The target is a DUF1654 domain-containing protein from Pseudomonas.

Target sequence: MEAHSLDRQSAKTYAALTRRIHAAVHSRLAQAEHQVIIRREPHESQSDWDRLIEEIRDAEVVTITPRPDGSAHLAWYVENEL

Starting antibody Fv, numbered sequentially along each chain: VH: EVQLQQSGPELVKPGASVKMSCKASGYTFVFFRMHWVKQKPGQGLEWIGYIFPLTDSTKYNEKFKGKATLTSDKSSSTAYMELSSLTSEDSAVYYCARTGSEAYWGQGTLVTVSA VL: DIVMTQSPATLSVTPGDRVSLSCRASQSIGSNLHWYRQKSHESPRLLIKYASTRMSGIPSRFSGSGSGSDFTLSINSVEPEDVGVYYCQNTLNGAWTFGSGTKLEIK

All structures and binding outcomes described here come from computation, and none has been measured.

## Mutant 1: heavy T58R

The edit T58R, in CDR-H2 of the heavy chain, leaves computed binding essentially unchanged. Neither the threonine nor the arginine keeps a steady contact with the target. Arginine brings length and a positive charge, but apparently finds no lasting partner for either, so the starting design remains the incumbent, the best design so far.

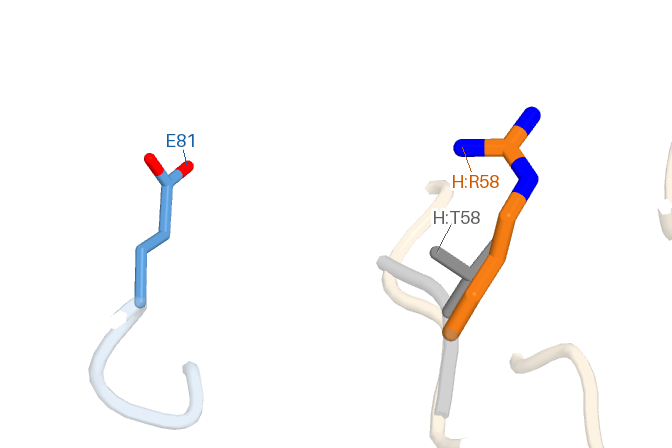
Heavy T58R near target E81, with the old side chain in gray, the new one in orange and the target in blue. Dashes in these pictures mark polar contacts in a single prediction; the discussion ignores those that don't recur across predictions.

## Mutant 2: heavy G100P

Heavy G100P, in CDR-H3, is predicted to bind about as tightly as the incumbent. The glycine only grazes target D58, whereas the proline ring rests against target E60. Heavy R33 also forms a salt bridge with E60, but gives up its contact with target V61. These gains and losses may cancel, and the edit is not kept.

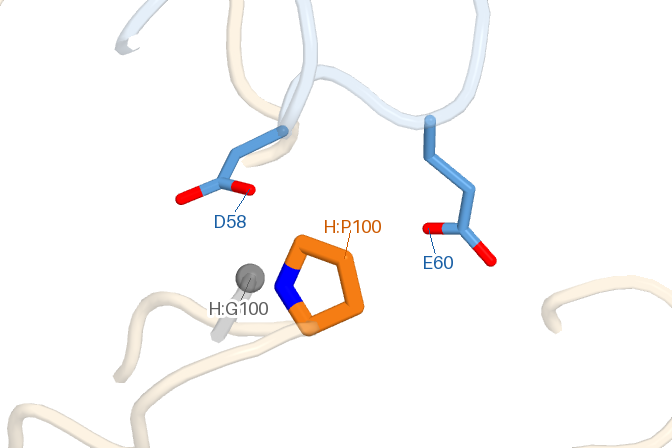
Heavy G100P with target D58 and E60.

## Mutant 3: heavy T55L

Replacing heavy T55 of CDR-H2 with leucine is predicted to impair binding. Both side chains lie against target W76 and V78, so the larger, more hydrophobic residue reaches no new partner. The contacts do not explain the decline, although leucine, which lacks threonine's branch next to the backbone, may fit the loop less well. Threonine stays.

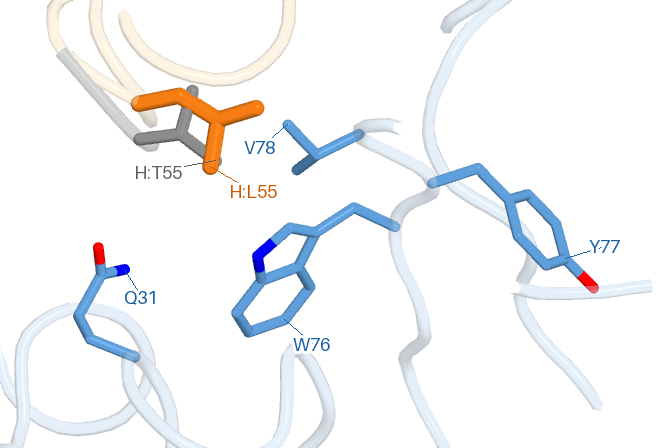
Heavy T55L with target Q31, W76, Y77 and V78.

## Mutant 4: heavy V30Y

With heavy V30Y, in CDR-H1, computed binding goes up. The valine touches H22 and H26, which lie a turn apart on a target helix. Tyrosine keeps both, extends to target V25 and hydrogen-bonds to the backbone of H22. Elsewhere, heavy F52 meets target W76 and heavy K59 forms a salt bridge with target E79, while heavy F31 leaves target L74.

A broad ring with a polar tip plausibly suits a helix face that mixes polar and nonpolar groups, although the changes in CDR-H2 may contribute too. This mutant becomes the incumbent.

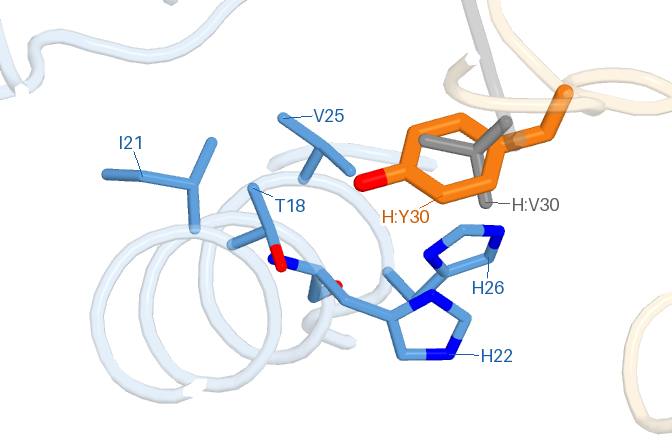
Heavy V30Y with target T18, I21, H22, V25 and H26.

## Mutant 5: heavy Y30H

Heavy Y30H is predicted to bind more weakly than the new incumbent. Histidine lies against target H22 and H26 and hydrogen-bonds to both, but it loses the tyrosine's contact with V25 and its bond to the H22 backbone. Heavy F52 also parts from target W76, while heavy F31 gains target I21 and L74. An aromatic ring that can form hydrogen bonds is apparently not sufficient here, and tyrosine is retained.

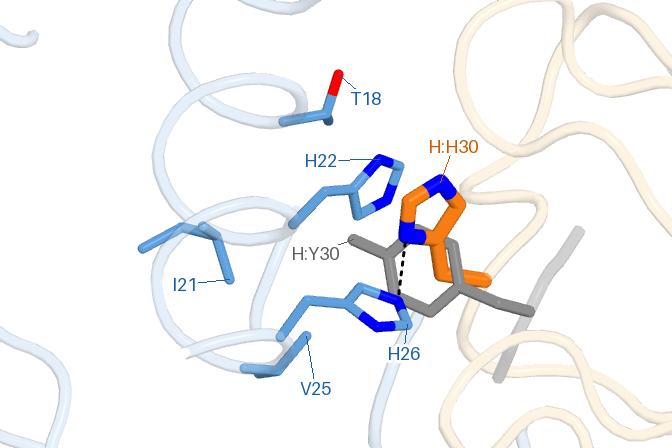
Heavy Y30H with target T18, I21, H22, V25 and H26.

## Mutant 6: heavy L54M

The CDR-H2 edit heavy L54M is predicted to diminish binding sharply. Leucine nestles among target V25, H26 and W76, with its backbone hydrogen-bonded to target Q31. Methionine keeps V25 and W76 but loses both H26 and the backbone bond, and the salt bridge from heavy K59 to target E79 disappears.

Since both residues are hydrophobic, shape is the likelier cause. Branched leucine may seat the loop in a way that the more flexible methionine cannot. The incumbent stands.

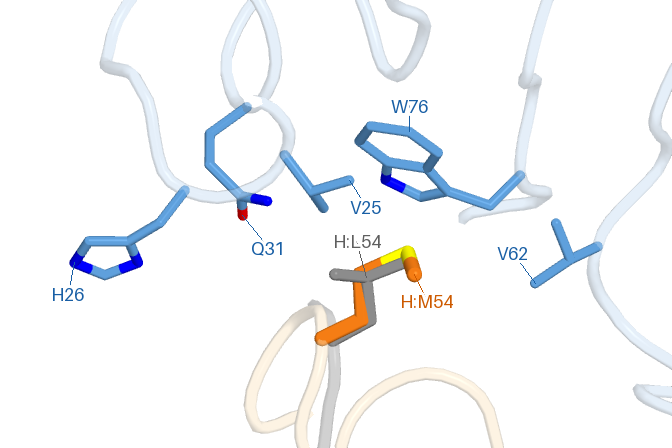
Heavy L54M with target V25, H26, Q31, V62 and W76.

## Mutant 7: heavy F32S

Computed binding goes down with heavy F32S, in CDR-H1. The phenylalanine ring covers target E55, D58 and A59, whereas serine makes no lasting contact. The antibody shifts on the target: heavy T28 loses its hydrogen bonds to E55, heavy Y30 loses its bond to the H22 backbone, and heavy F31 comes against target Y14 and T18. The ring thus seems to help hold CDR-H1 in place, and the edit is dropped.

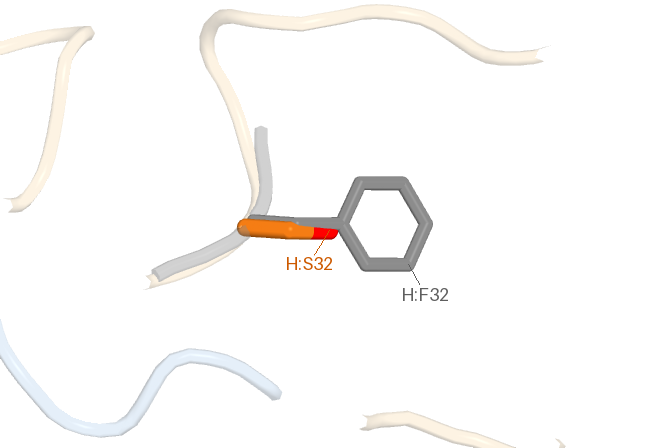
Heavy F32S, with the old binder laid onto the new pose and no target residue close enough to be drawn.

## Mutant 8: heavy Y30L

Leucine in place of heavy Y30 is predicted to impair binding. It touches only target H22, giving up V25, H26 and the hydrogen bond to the H22 backbone. The contacts of heavy F52 with target W76 and of heavy L54 with H26 also go. Together with the original valine, this suggests that a purely aliphatic side chain serves this partly polar surface less well than tyrosine, which stays.

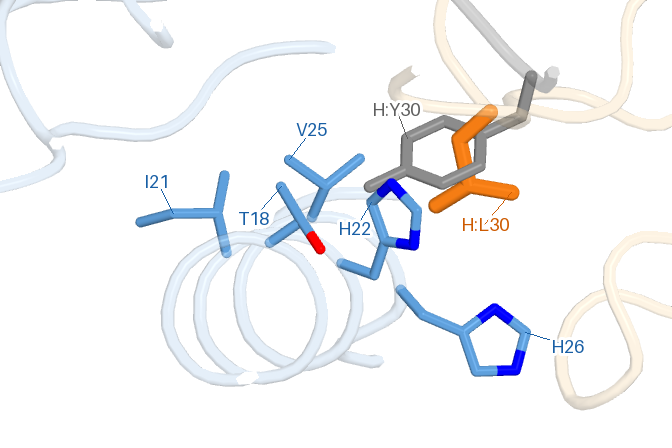
Heavy Y30L with target T18, I21, H22, V25 and H26.

## Mutant 9: heavy F52Y

Heavy F52Y, in CDR-H2, is predicted to bind far more weakly. Phenylalanine contacts target V61 and W76, while tyrosine retains only V61. Heavy K59 loses its salt bridge to target E79, and a new one between heavy R98 and target D58 does not make up the difference.

The edit adds just a hydroxyl, which finds no hydrogen-bond partner on the target. In these hydrophobic surroundings it may crowd its neighbours or be costly to strip of water. Phenylalanine is kept.

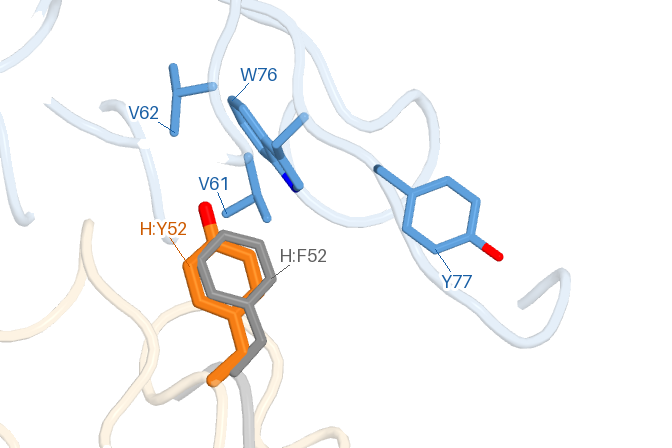
Heavy F52Y with target V61, V62, W76 and Y77.

## Mutant 10: heavy Y27K

The edit heavy Y27K, in CDR-H1, is predicted to diminish binding. The tyrosine makes only a glancing contact with target E55, whereas lysine lies along target Y14 and T18 and forms a backbone hydrogen bond to H22. Meanwhile heavy F32 loses E55, and heavy L54 loses target H26.

The edited residue therefore engages the target more even as the design fares worse. One possibility is that the tyrosine supports the shape of its own loop. The incumbent is unchanged.

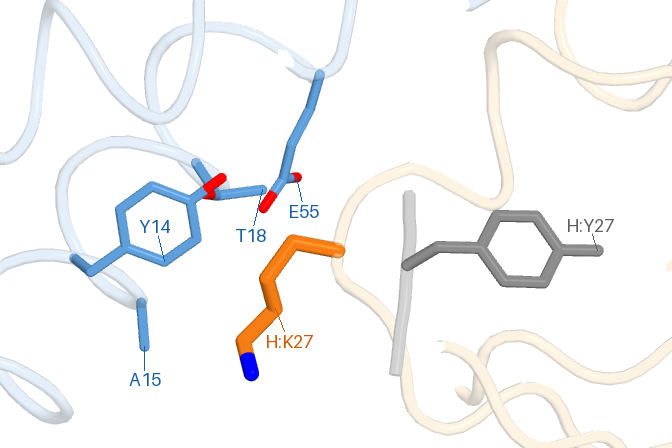
Heavy Y27K with target Y14, A15, T18 and E55.

## Mutant 11: heavy G100L

Computed binding goes down steeply with heavy G100L. In the incumbent, the glycine merely brushes target D58, A59 and E60. Leucine presses against A59 and E60, and heavy R33 gains a salt bridge to E60, but CDR-H2 loosens: heavy F52 leaves target W76, and heavy L54 loses its backbone bond to target Q31.

Proline was tolerated here in the starting design, so glycine itself is probably not essential. More likely, leucine projects too far into a tight, acidic spot where a compact ring can fit. Glycine remains.

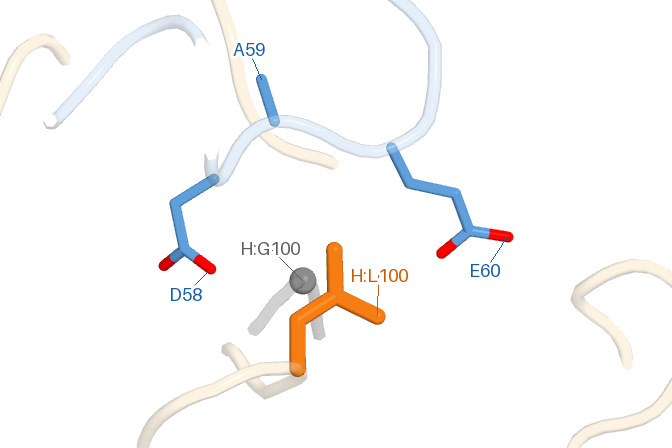
Heavy G100L with target D58, A59 and E60.

## Mutant 12: heavy Y30S

Heavy Y30S makes little difference to predicted binding. Serine gives up the tyrosine's contact with target V25, but it touches and hydrogen-bonds to H22 and H26, and its own backbone also bonds to H22. Polar contacts may therefore substitute for a large ring.

The two residues that fare best here both carry a hydroxyl, although the contacts do not clearly explain why serine outdoes histidine, which makes similar ones. Serine also loses the contact between heavy F52 and target W76, so that loss need not be costly in itself. With no gain, the incumbent keeps tyrosine.

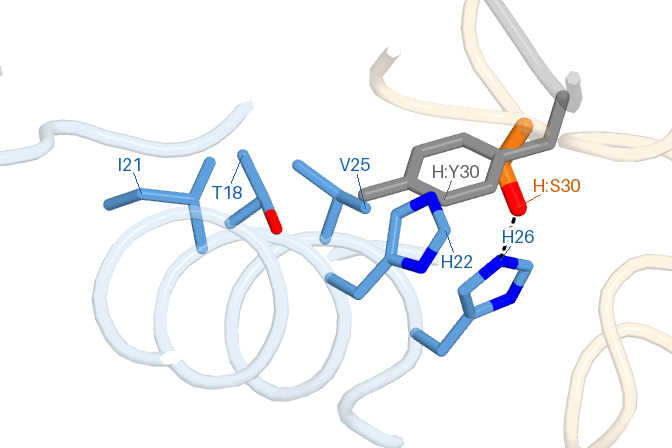
Heavy Y30S with target T18, I21, H22, V25 and H26.

## Mutant 13: heavy F32Y

Heavy F32Y is predicted to boost binding. The ring still covers target E55, D58 and A59, and the tyrosine adds a hydrogen bond to D58. Heavy Y30 rearranges, exchanging V25, H26 and its bond to the H22 backbone for hydrogen bonds to target T18.

The same substitution fared badly at heavy position 52, but here the hydroxyl has an acidic partner. Taken with F32S, the result suggests that a hydroxyl helps when a ring both preserves the packing and carries it to D58. This mutant is the new incumbent.

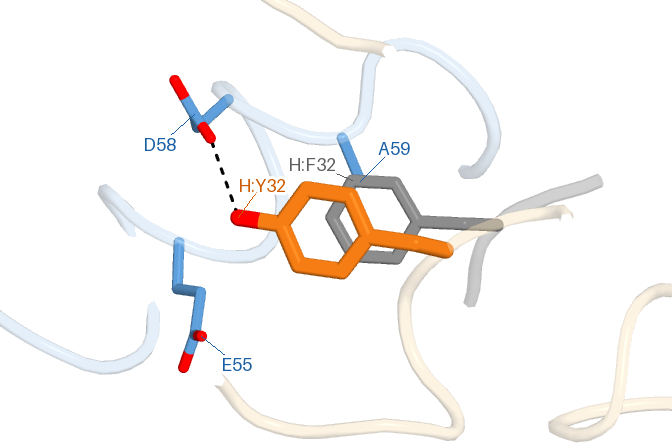
Heavy F32Y with target E55, D58 and A59.

## Mutant 14: heavy T28N

The CDR-H1 edit heavy T28N is predicted to improve binding. Threonine touches target T18 and hydrogen-bonds to E55 through both its side chain and its backbone. Asparagine keeps the backbone bond, lies against target Y14, and hydrogen-bonds to Y14 and T18. Heavy Y30 in turn releases its bonds to T18 and the backbone of target R19.

An amide can both donate and accept hydrogen bonds, which probably suits these hydroxyl-bearing target residues and lets heavy N28 link their helix with the one carrying E55. The edit is carried forward.

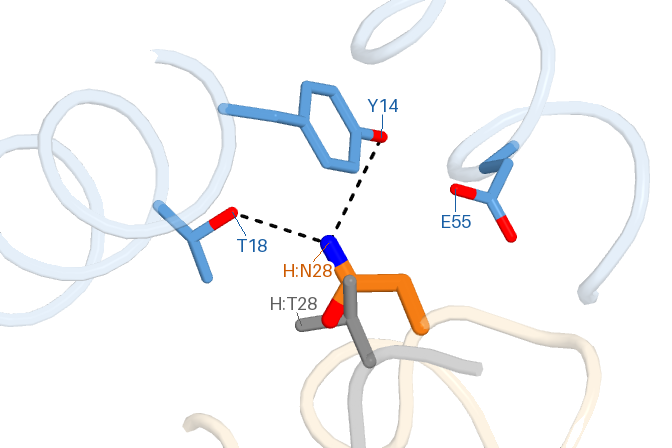
Heavy T28N with target Y14, T18 and E55.

## Mutant 15: heavy T55I

With heavy T55I, computed binding holds roughly level. Threonine and isoleucine each rest against target W76, so the threonine hydroxyl appears dispensable and extra hydrophobic bulk brings no evident benefit. Unlike leucine, isoleucine shares threonine's branch next to the backbone, which may explain why it is tolerated, though the two were tested in different incumbents. The edit is not adopted.

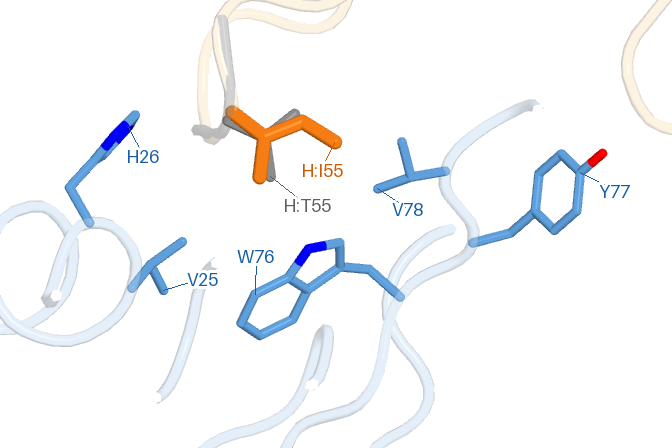
Heavy T55I with target V25, H26, W76, Y77 and V78.

## The resulting design and the target's preferences

The best design overall is mutant 14, which carries heavy V30Y, F32Y and T28N, all in CDR-H1. It is predicted to bind far more tightly than the starting antibody, and its interface is modelled with confidence.

Final sequence: VH: EVQLQQSGPELVKPGASVKMSCKASGYNFYFYRMHWVKQKPGQGLEWIGYIFPLTDSTKYNEKFKGKATLTSDKSSSTAYMELSSLTSEDSAVYYCARTGSEAYWGQGTLVTVSA VL: DIVMTQSPATLSVTPGDRVSLSCRASQSIGSNLHWYRQKSHESPRLLIKYASTRMSGIPSRFSGSGSGSDFTLSINSVEPEDVGVYYCQNTLNGAWTFGSGTKLEIK

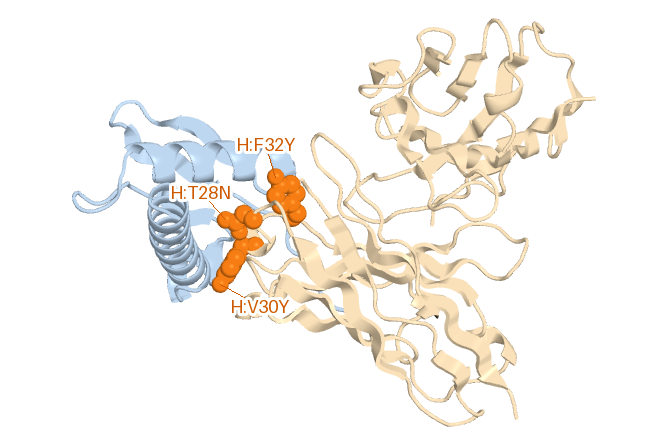
The final complex, with the target in pale blue, the binder in pale orange and the side chains that differ from the start as orange spheres.

Along the target's helices, the predictions favor side chains that combine close packing with hydrogen bonding. Heavy position 28 does well with an amide facing target Y14 and T18, and heavy position 32 with a tyrosine that covers A59 and bonds to D58. Heavy position 30, finally lodged against T18 and H22, favors tyrosine, with serine comparable in an earlier incumbent. Between them, the unedited heavy F31 supplies nonpolar contact with target L52 and I56.

In CDR-H2, the predictions favor hydrophobic residues of particular shape: phenylalanine at heavy 52 against target V61 and V62, leucine at heavy 54 against H22 and V25, and threonine or isoleucine at heavy 55 against W76. Heavy S101 hydrogen-bonds to target D58, while light K49 and light Y50 engage target E60 through a salt bridge and a hydrogen bond, though none of these was varied.

The predictions disfavor removing the ring at heavy 27 or 32, placing valine, leucine or histidine at heavy 30, and putting leucine at heavy 55. They weigh most heavily against an added hydroxyl at heavy 52, methionine at heavy 54 and the bulk of leucine at heavy 100.